# Tuning an antibody Fv against bacterial RNA-binding protein S4

Target, RNA-binding protein S4: MEIIEFELKDEYIELNKLLKFTGVCDTGGDAKMSIDQGLVKYNNQVETQRRKKVRKGDTIQFQQYQIEIR

Starting Fv: VH: QVQLQQSGPRLVRPSQTLSLTCAISGDSVSNSYVQWSWIRQSPSRGLEWLGRTNFSYRPGNDYAVSVKSRITVNPDTSRNQFTLQLNSVTPEDTALYYCARIDMVSEPLSGAFDYWGQGTLVTVSS VL: QSALTQPASVSGSPGQSITISCTGTSSDGVDYDDISWYQQHPDKAPKVLLYEVSKRPSGVSSRFSGSKSGNTASLTISGLQAEDQADYHCSSEASSRTWVFGGGTKLTVL

Here is the predicted structure of the unmutated complex.
């Protein structure tokens, strides 16, 4: 499990942008497809909303990655 | 406000290295939300993104395929600037060179080049 | 060759509406949800007009609007004014954090 600590400067970041920006997905299309297919967990639950608002304290899991929002 | 100030020579001989500097004020070159890019403009190719550097959570450099064998973009945190080096230039590298910032995350302007340098016209000629 | 194709020039009269297209291919790796548009006057750097297809930054007139369908993004300028005479560029992230620009469109206000 590879931990990525993401420092959130705004109130939230959209899930698809987070996956693209952190590089766990190479493209916006890959991020959208992975979310649609139920491959992404938001706070330990499968998330299928591409634009899910992710806030401080949230945890995202995808493949070998875990993104912790601070 | 963020400002990008370019400097560097305006004439470069073929086979030499083109070197330009972009000094940043109002932001940090190490800002993890943004990427710092070089873009050039010529009549024959219009605007052409060349490459970038960043200090994001996937740090490093990405370069356009057309120049990747010849280009280096380097950040300098101590001077709050970043540079372009383009090796082995030919007359086809004659262009107006811009540095630019793109915010990958924050609204407004996520995914757009929101601040640009003033441009440096570089001529590659004997 | 640019991955995004724009018409080389378009023209219109004051008060008219014009549309500038930005077209790629199904295999170009471009994210058409992230198309941005720039206005560039002579001897000036480009300025953002639209981002994420249709969003306008603060200070940009509502006369500028954007849309997309398939592999084509469109910039529409309504109520054309003399100061709209400029070059217009589309751009997006392509693959793996590389960026592409359209070839640019020169708008002439007659």
């Amino acid at each position: 499990m590879e931990i990525i600590e993401f420092e959130l400067k705004d109130e939230y970041i959209e899930l698809n942008k987070l996956l693209k920006f952190t590089g766990v997905c190479d493209t916006g299309g890959d991020a959208k497809m992975s979310i649609d297919q139920g491959l992404v967990k938001y706070n330990n639950q499968v998330e299928t909303q591409r634009r899910k608002k992710v806030r401080k304290g949230d945890t995202i899991q995808f493949q070998q990655y875990q993104i912790e929002i601070r | 406000q963020v400002q990008l100030q370019q400097s560097g020579p305006r004439l470069v001989r073929p086979s030499q290295t083109l070197s330009l500097t972009c000094a940043i004020s109002g932001d940090s070159v190490s800002n993890s939300y943004v990427q710092w890019s070089w873009i050039r403009q010529s009549p024959s190719r219009g605007l052409e993104w060349l490459g970038r550097t960043n200090f994001s959570y996937r740090p490093g450099n990405d370069y356009a395929v057309s120049v990747k064998s010849r280009i280096t973009v380097n950040p300098d945190t101590s001077r709050n600037q970043f540079t372009l080096q383009l090796n082995s230039v030919t007359p086809e590298d004659t262009a107006l060179y811009y540095c630019a910032r793109i915010d990958m995350v924050s609204e407004p302007l996520s995914g757009a080049f929101d601040y640009w340098g003033q441009g440096t016209l570089v001529t590659v000629s004997s | 060759q640019s991955a995004l194709t724009q018409p080389a020039s378009v023209s219109g009269s004051p008060g008219q509406s014009i549309t500038i297209s930005c077209t790629g291919t199904s295999s170009d790796g471009v994210d058409y949800d992230d198309i941005s548009w720039y206005q560039q006057h002579p001897d000036k750097a480009p300025k953002v007009l639209l981002y994420e297809v249709s969003k306008r930054p603060s200070g940009v007139s509502s006369r500028f609007s954007g849309s997309k369908s398939g592999n084509t993004a469109s910039l529409t300028i309504s109520g054309l004014q003399a100061e709209d005479q400029a070059d217009y560029h589309c751009s997006s992230e392509a693959s793996s954090r590389t960026w592409v620009f359209g070839g640019g469109t020169k708008l002439t206000v007659l």

The site on S4 combined hydrophobic residues (F6, I13, F21) with charged ones. VH initially covered the hydrophobic patch, while VL carboxylates formed salt bridges with target K17, K20 and K32. Binder residues always carry a VH or VL label here, and unlabelled residues are the target's. Numbering is sequential along each chain.

All structures and binding changes were computed by a model, and none was measured. Each variant was built from, and compared with, the best design so far, called the reference.

## Variant 1

The predicted binding outcome for VH Y33N with VL E93D was a wash, so the starting design remained the reference. Asparagine kept the tyrosine's packing and backbone hydrogen bond with K9, and aspartate still paired with K20. Both smaller side chains apparently covered the original duties.

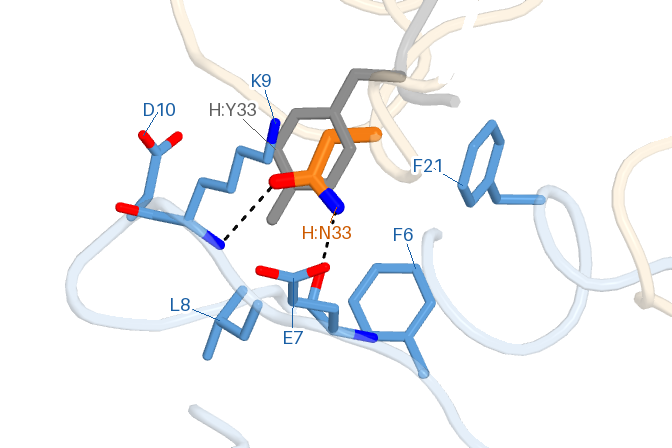
VH Y33N near target F6, E7, K9 and F21, with the old side chain gray, the new one orange and target residues blue. Dashes in these pictures mark polar contacts in a single prediction; the text goes by what most predictions agree on, which may be fewer bonds.

## Variant 2

With VH Y57D, R58N and S106N plus VL D34R, the Fv was predicted to bind far less readily, and the set was dropped. No reliable complex emerged, leaving only the old contacts as clues. The mutations removed a ring from F6 and F21, took away the charge paired with D26, and reversed a charge facing K20. Any of these could have hurt.

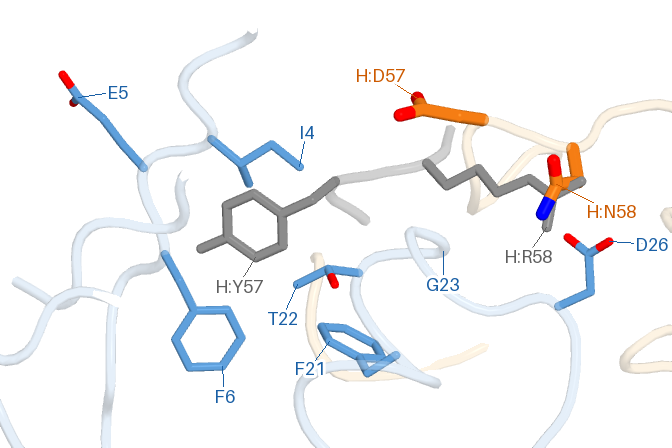
VH Y57D and R58N, laid onto the earlier design's pose, near target F6, F21 and D26.

## Variant 3

The computed effect of VH S32Y, Y57H and V105I with VL S96Y was essentially null, and none was kept. VH Y32 gained packing against F6 and F21, while VH H57 left those rings for I4 and T22. VH I105 preserved the valine's contacts, VL Y96 only grazed D26, and VH R58 lost its salt bridge. Gains and losses may have cancelled.

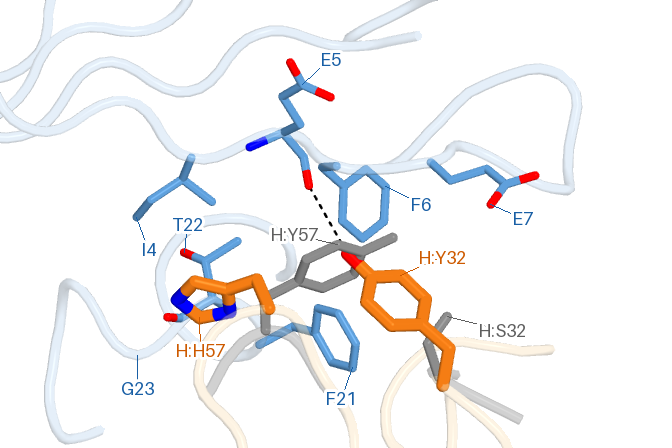
VH Y57H and S32Y near target I4, F6, F21 and T22.

## Variant 4

The Fv with VH D103W, L109Y and G111D plus VL D34E was expected to bind more avidly, and it became the reference. Where leucine had made no lasting contact, VH Y109 lay against F6, L8, I13 and K17 and hydrogen-bonded to the K9 backbone. Tyrosine suits such a spot, offering a ring for hydrophobic surface and a hydroxyl for polar groups.

VH D111 added a salt bridge to K20, VL E34 switched from K20 to K17, and VH W103 found no steady partner. Some older contacts were lost, and no single mutation could be credited.

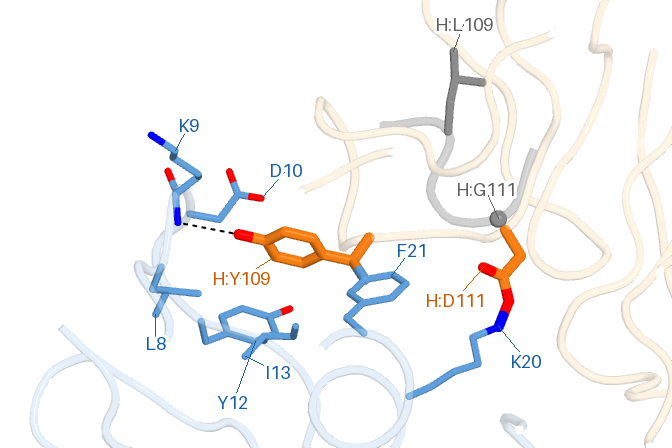
VH L109Y and G111D near target L8, K9, I13 and K20, with the old binder laid onto the new pose.

## Variant 5

Against the new reference, VH D111W was a predicted wash, so aspartate stayed. Tryptophan traded the K20 salt bridge for packing against K20 and F21. Lysine has a hydrocarbon stem as well as a charged tip, which may explain why either chemistry served.

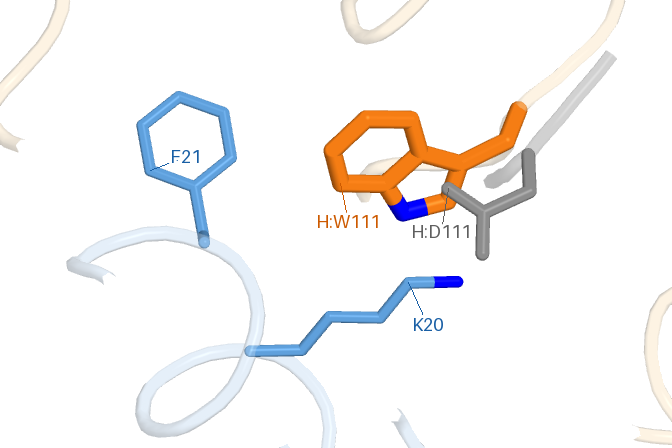
VH D111W beside target K20 and F21.

## Variant 6

Carrying VH Y57F, the Fv was modelled to bind much as before, and tyrosine was retained. Phenylalanine kept F6 and F21 but gave up I4 and T22, suggesting that the hydroxyl and those extra contacts contributed little here.

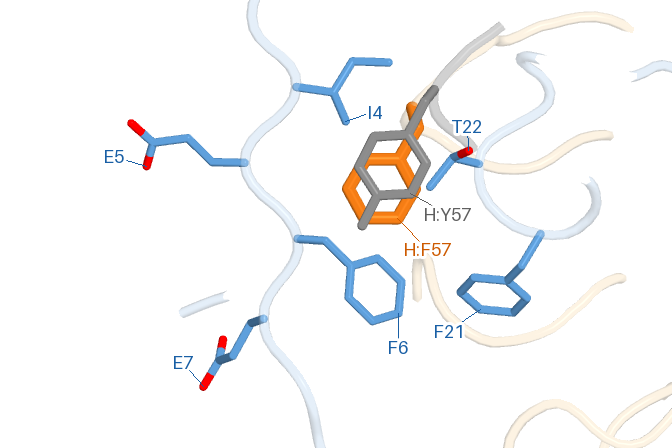
VH Y57F beside target I4, F6, F21 and T22.

## Variant 7

The predicted effect of VH Y109F and S110G with VL D31E and E52S was unfavorable, and the reference stood. The pose shifted, placing VH F109 against E14 and R51, away from the hydrophobic patch and the K9 backbone. VH G110 just brushed K17, while the mutated VL positions lost their salt bridges to target K32 and K17. The missing hydroxyl may have mattered, but so may the lost charge pairs.

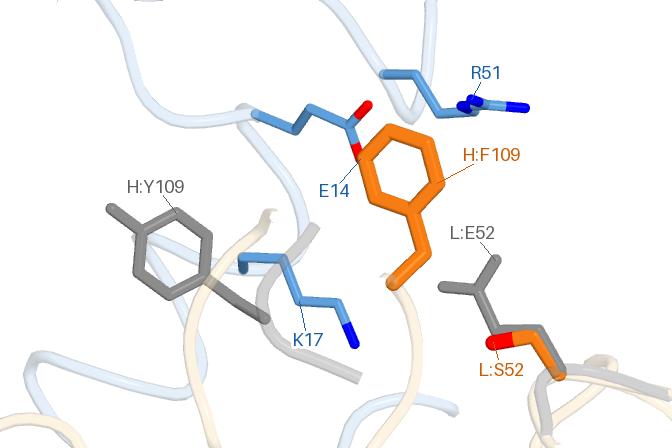
VH Y109F and VL E52S near target E14, K17 and R51, with the old binder laid onto the new pose.

## Variant 8

With VH S32K, the Fv was expected to bind more avidly than the reference, which it replaced. Serine had made no stable contact, and lysine only skimmed E7 and F21, while VH Y109 lost its packing against F6 and L8. Attraction to the acidic E7 was plausible, but the contacts did not clearly explain the gain.

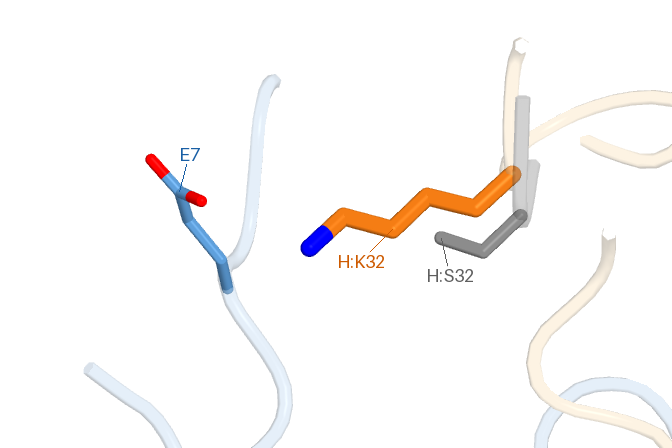
VH S32K near target E7.

## Variant 9

The computed outcome for VL E52D was neither a gain nor a loss, so glutamate stayed. Both acids formed a salt bridge with K17, whose flexible side chain probably absorbed the difference in reach. Elsewhere, VH K32 now paired with E7.

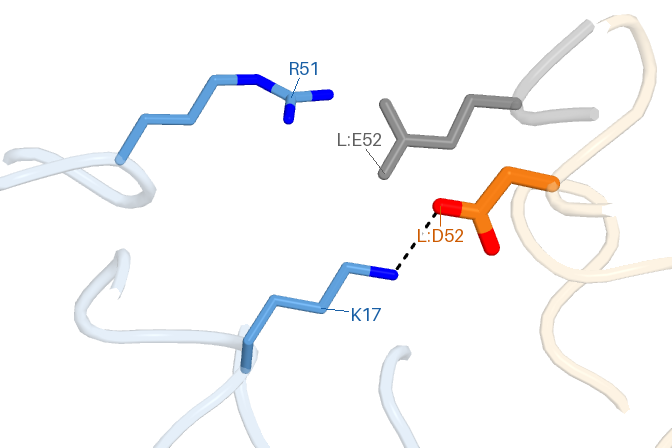
VL E52D near target K17 and R51.

## Variant 10

Given VH R58Y and V105N, the Fv was predicted to bind less readily, and both were discarded. VH Y58 rested against T22 and G23 but lacked the arginine's hydrogen bond to the D26 backbone. Neither residue at VH 105 engaged the target steadily. Losing a positive hydrogen-bond donor near D26 was the more visible explanation, although asparagine might have disturbed CDR-H3.

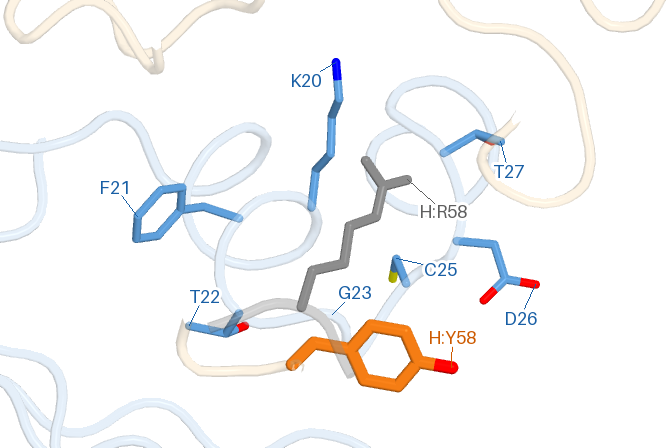
VH R58Y near target T22, G23 and D26.

## Variant 11

The modelled effect of VH Q35E and M104E with VL V53A was favorable, and all three entered the reference. Methionine had lain against F21, whereas VH E104 formed a salt bridge with K9. VH W103 gained packing against K20 and VH P108 against K9, though VL E34 lost its bridge to K17. The new charge pair plausibly helped, but the other two mutations, without steady target contacts, could have acted indirectly.

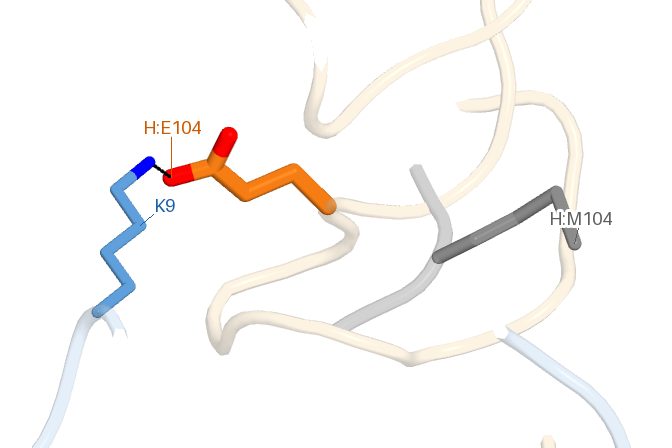
VH M104E near target K9, with the old binder laid onto the new pose.

## Variant 12

The Fv with VH Y57F and Y109G plus VL G29I and E34D was expected to bind far less avidly and was set aside. Its placement on S4 was too uncertain to read new contacts. Glycine removed the ring that had touched F6, I13 and F21, a likely cost, and the acid paired with K20 was shortened. VH Y57F alone had been tolerated earlier.

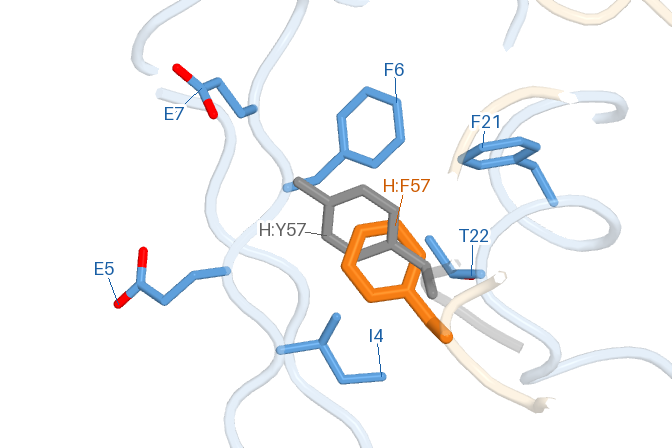
VH Y57F with target F6, E7, F21 and T22.

## Variant 13

The predicted outcome for VL D33I, E34S and S96N was a large loss, leaving the reference unchanged. Again, no dependable pose was found. VL D33 and VL E34 had paired with target K32 and K20 respectively, while VL S96 had no regular partner. Removing two neighboring acids from a lysine-rich surface was therefore the likeliest cause.

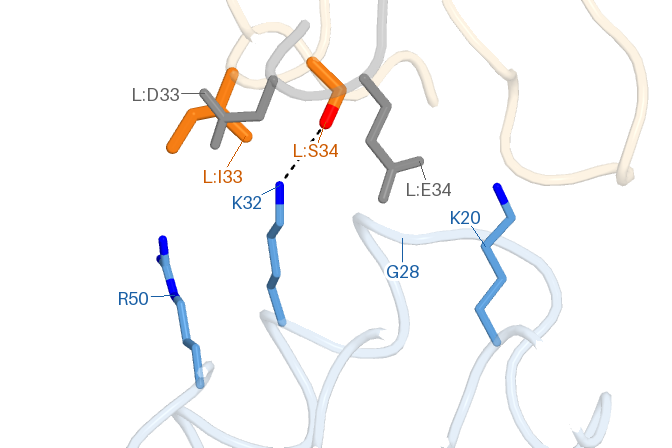
VL D33I and E34S with target K20, G28, K32 and R50.

## Variant 14

Bearing VH Y57F and Y109G with VL E34D and A94G, the Fv was computed to bind far less readily and was not kept. VH F57 retained its packing but lost the hydrogen bond to the E7 backbone, and VH G109 held none of the tyrosine's contacts. VL D34 moved from target K20 to K32, and VL G94 lost a faint touch on T27. The missing ring at VH 109 was again a leading suspect.

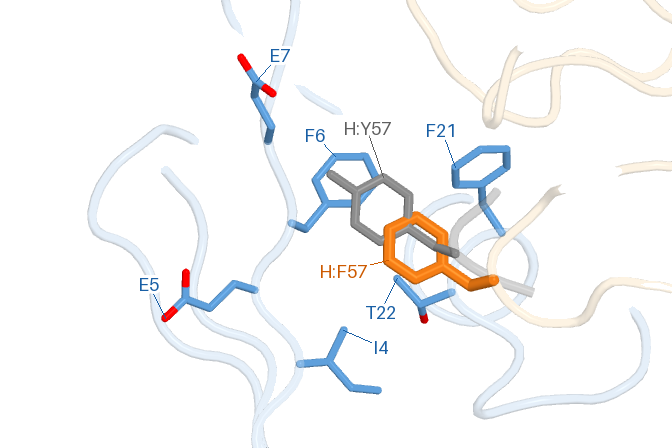
VH Y57F among target F6, E7, F21 and T22.

## Variant 15

The computed effect of VH W103N with Y109G was unfavorable, so both rings stayed. Neither replacement held a steady contact, the pose moved, and VH E104 lost its bridge to K9. Every variant containing VH Y109G had fared poorly, consistent with an anchoring role for the tyrosine, though that mutation was never tested alone.

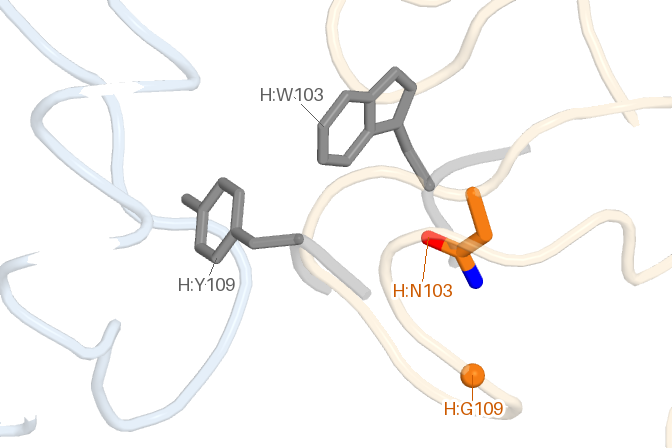
VH Y109G and W103N, with the old binder laid onto the new pose and no target residue close enough to draw.

## Variant 16

With VL D31G and A94G, the Fv was expected to bind more avidly, and it became the reference. VL G31 surrendered the aspartate's contacts with target G28, G29 and K32, and VL D33 also lost its salt bridge. However, VL Y32 now lay against G29 and made a backbone hydrogen bond with target K32. VL G94, like the alanine, only grazed T27. Glycine may have let CDR-L1 settle differently, but the two mutations' contributions could not be separated.

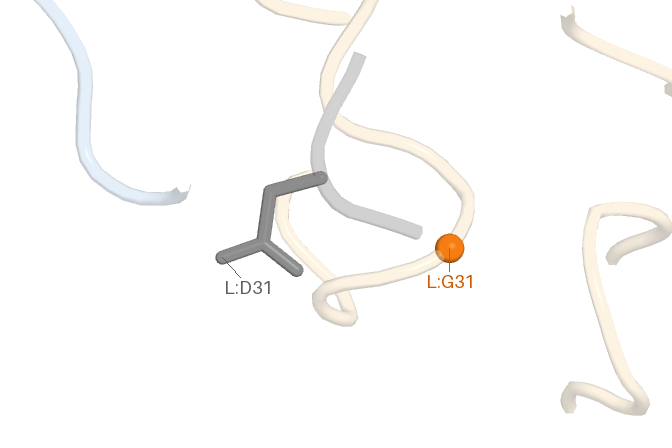
VL D31G, with the old binder laid onto the new pose and no target residue near enough to show.

## The final design

Variant 16 was the best overall: VH: QVQLQQSGPRLVRPSQTLSLTCAISGDSVSNKYVEWSWIRQSPSRGLEWLGRTNFSYRPGNDYAVSVKSRITVNPDTSRNQFTLQLNSVTPEDTALYYCARIWEVSEPYSDAFDYWGQGTLVTVSS VL: QSALTQPASVSGSPGQSITISCTGTSSDGVGYDEISWYQQHPDKAPKVLLYEASKRPSGVSSRFSGSKSGNTASLTISGLQAEDQADYHCSSEGSSRTWVFGGGTKLTVL

It carried VH S32K, Q35E, D103W, M104E, L109Y and G111D, with VL D31G, D34E, V53A and A94G. Its predicted binding was far better than the starting design's, and its interface was modelled with confidence.

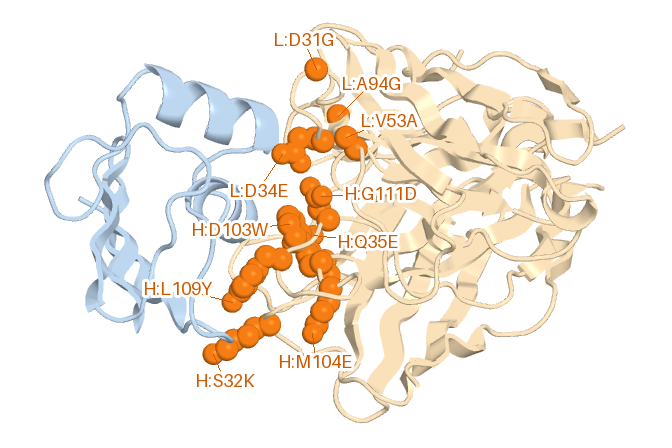
The final complex, with the target pale blue, the binder pale orange and side chains that differ from the start as orange spheres.

## What S4 wants from a binder

The predictions favored aromatic side chains around target F21, supplied by VH Y33, Y57, W103 and Y109. Tyrosine looked best suited to VH 109, where it also reached F6, I13 and the K9 backbone. VH 57 accepted phenylalanine alone, and VH 33 accepted asparagine in an early combination.

Around that patch, they favored complementary charges: acids at VH 104 for K9, VL 52 for K17, VL 93 for K20, and VL 34 for target K20 and K32. Lysine at VH 32, facing E7, was the only mutation to improve the prediction by itself. Acid length seemed unimportant at VL 52 and VL 93, and VH 111 could meet K20 with either aspartate or tryptophan.

The predictions argued against stripping the ring from VH 109, replacing VH R58, or neutralizing or reversing VL 34, although each warning came from combined mutations. Not every salt bridge needed protecting: the final design gave up those at VL 31 and VL 33 and was still predicted to bind better.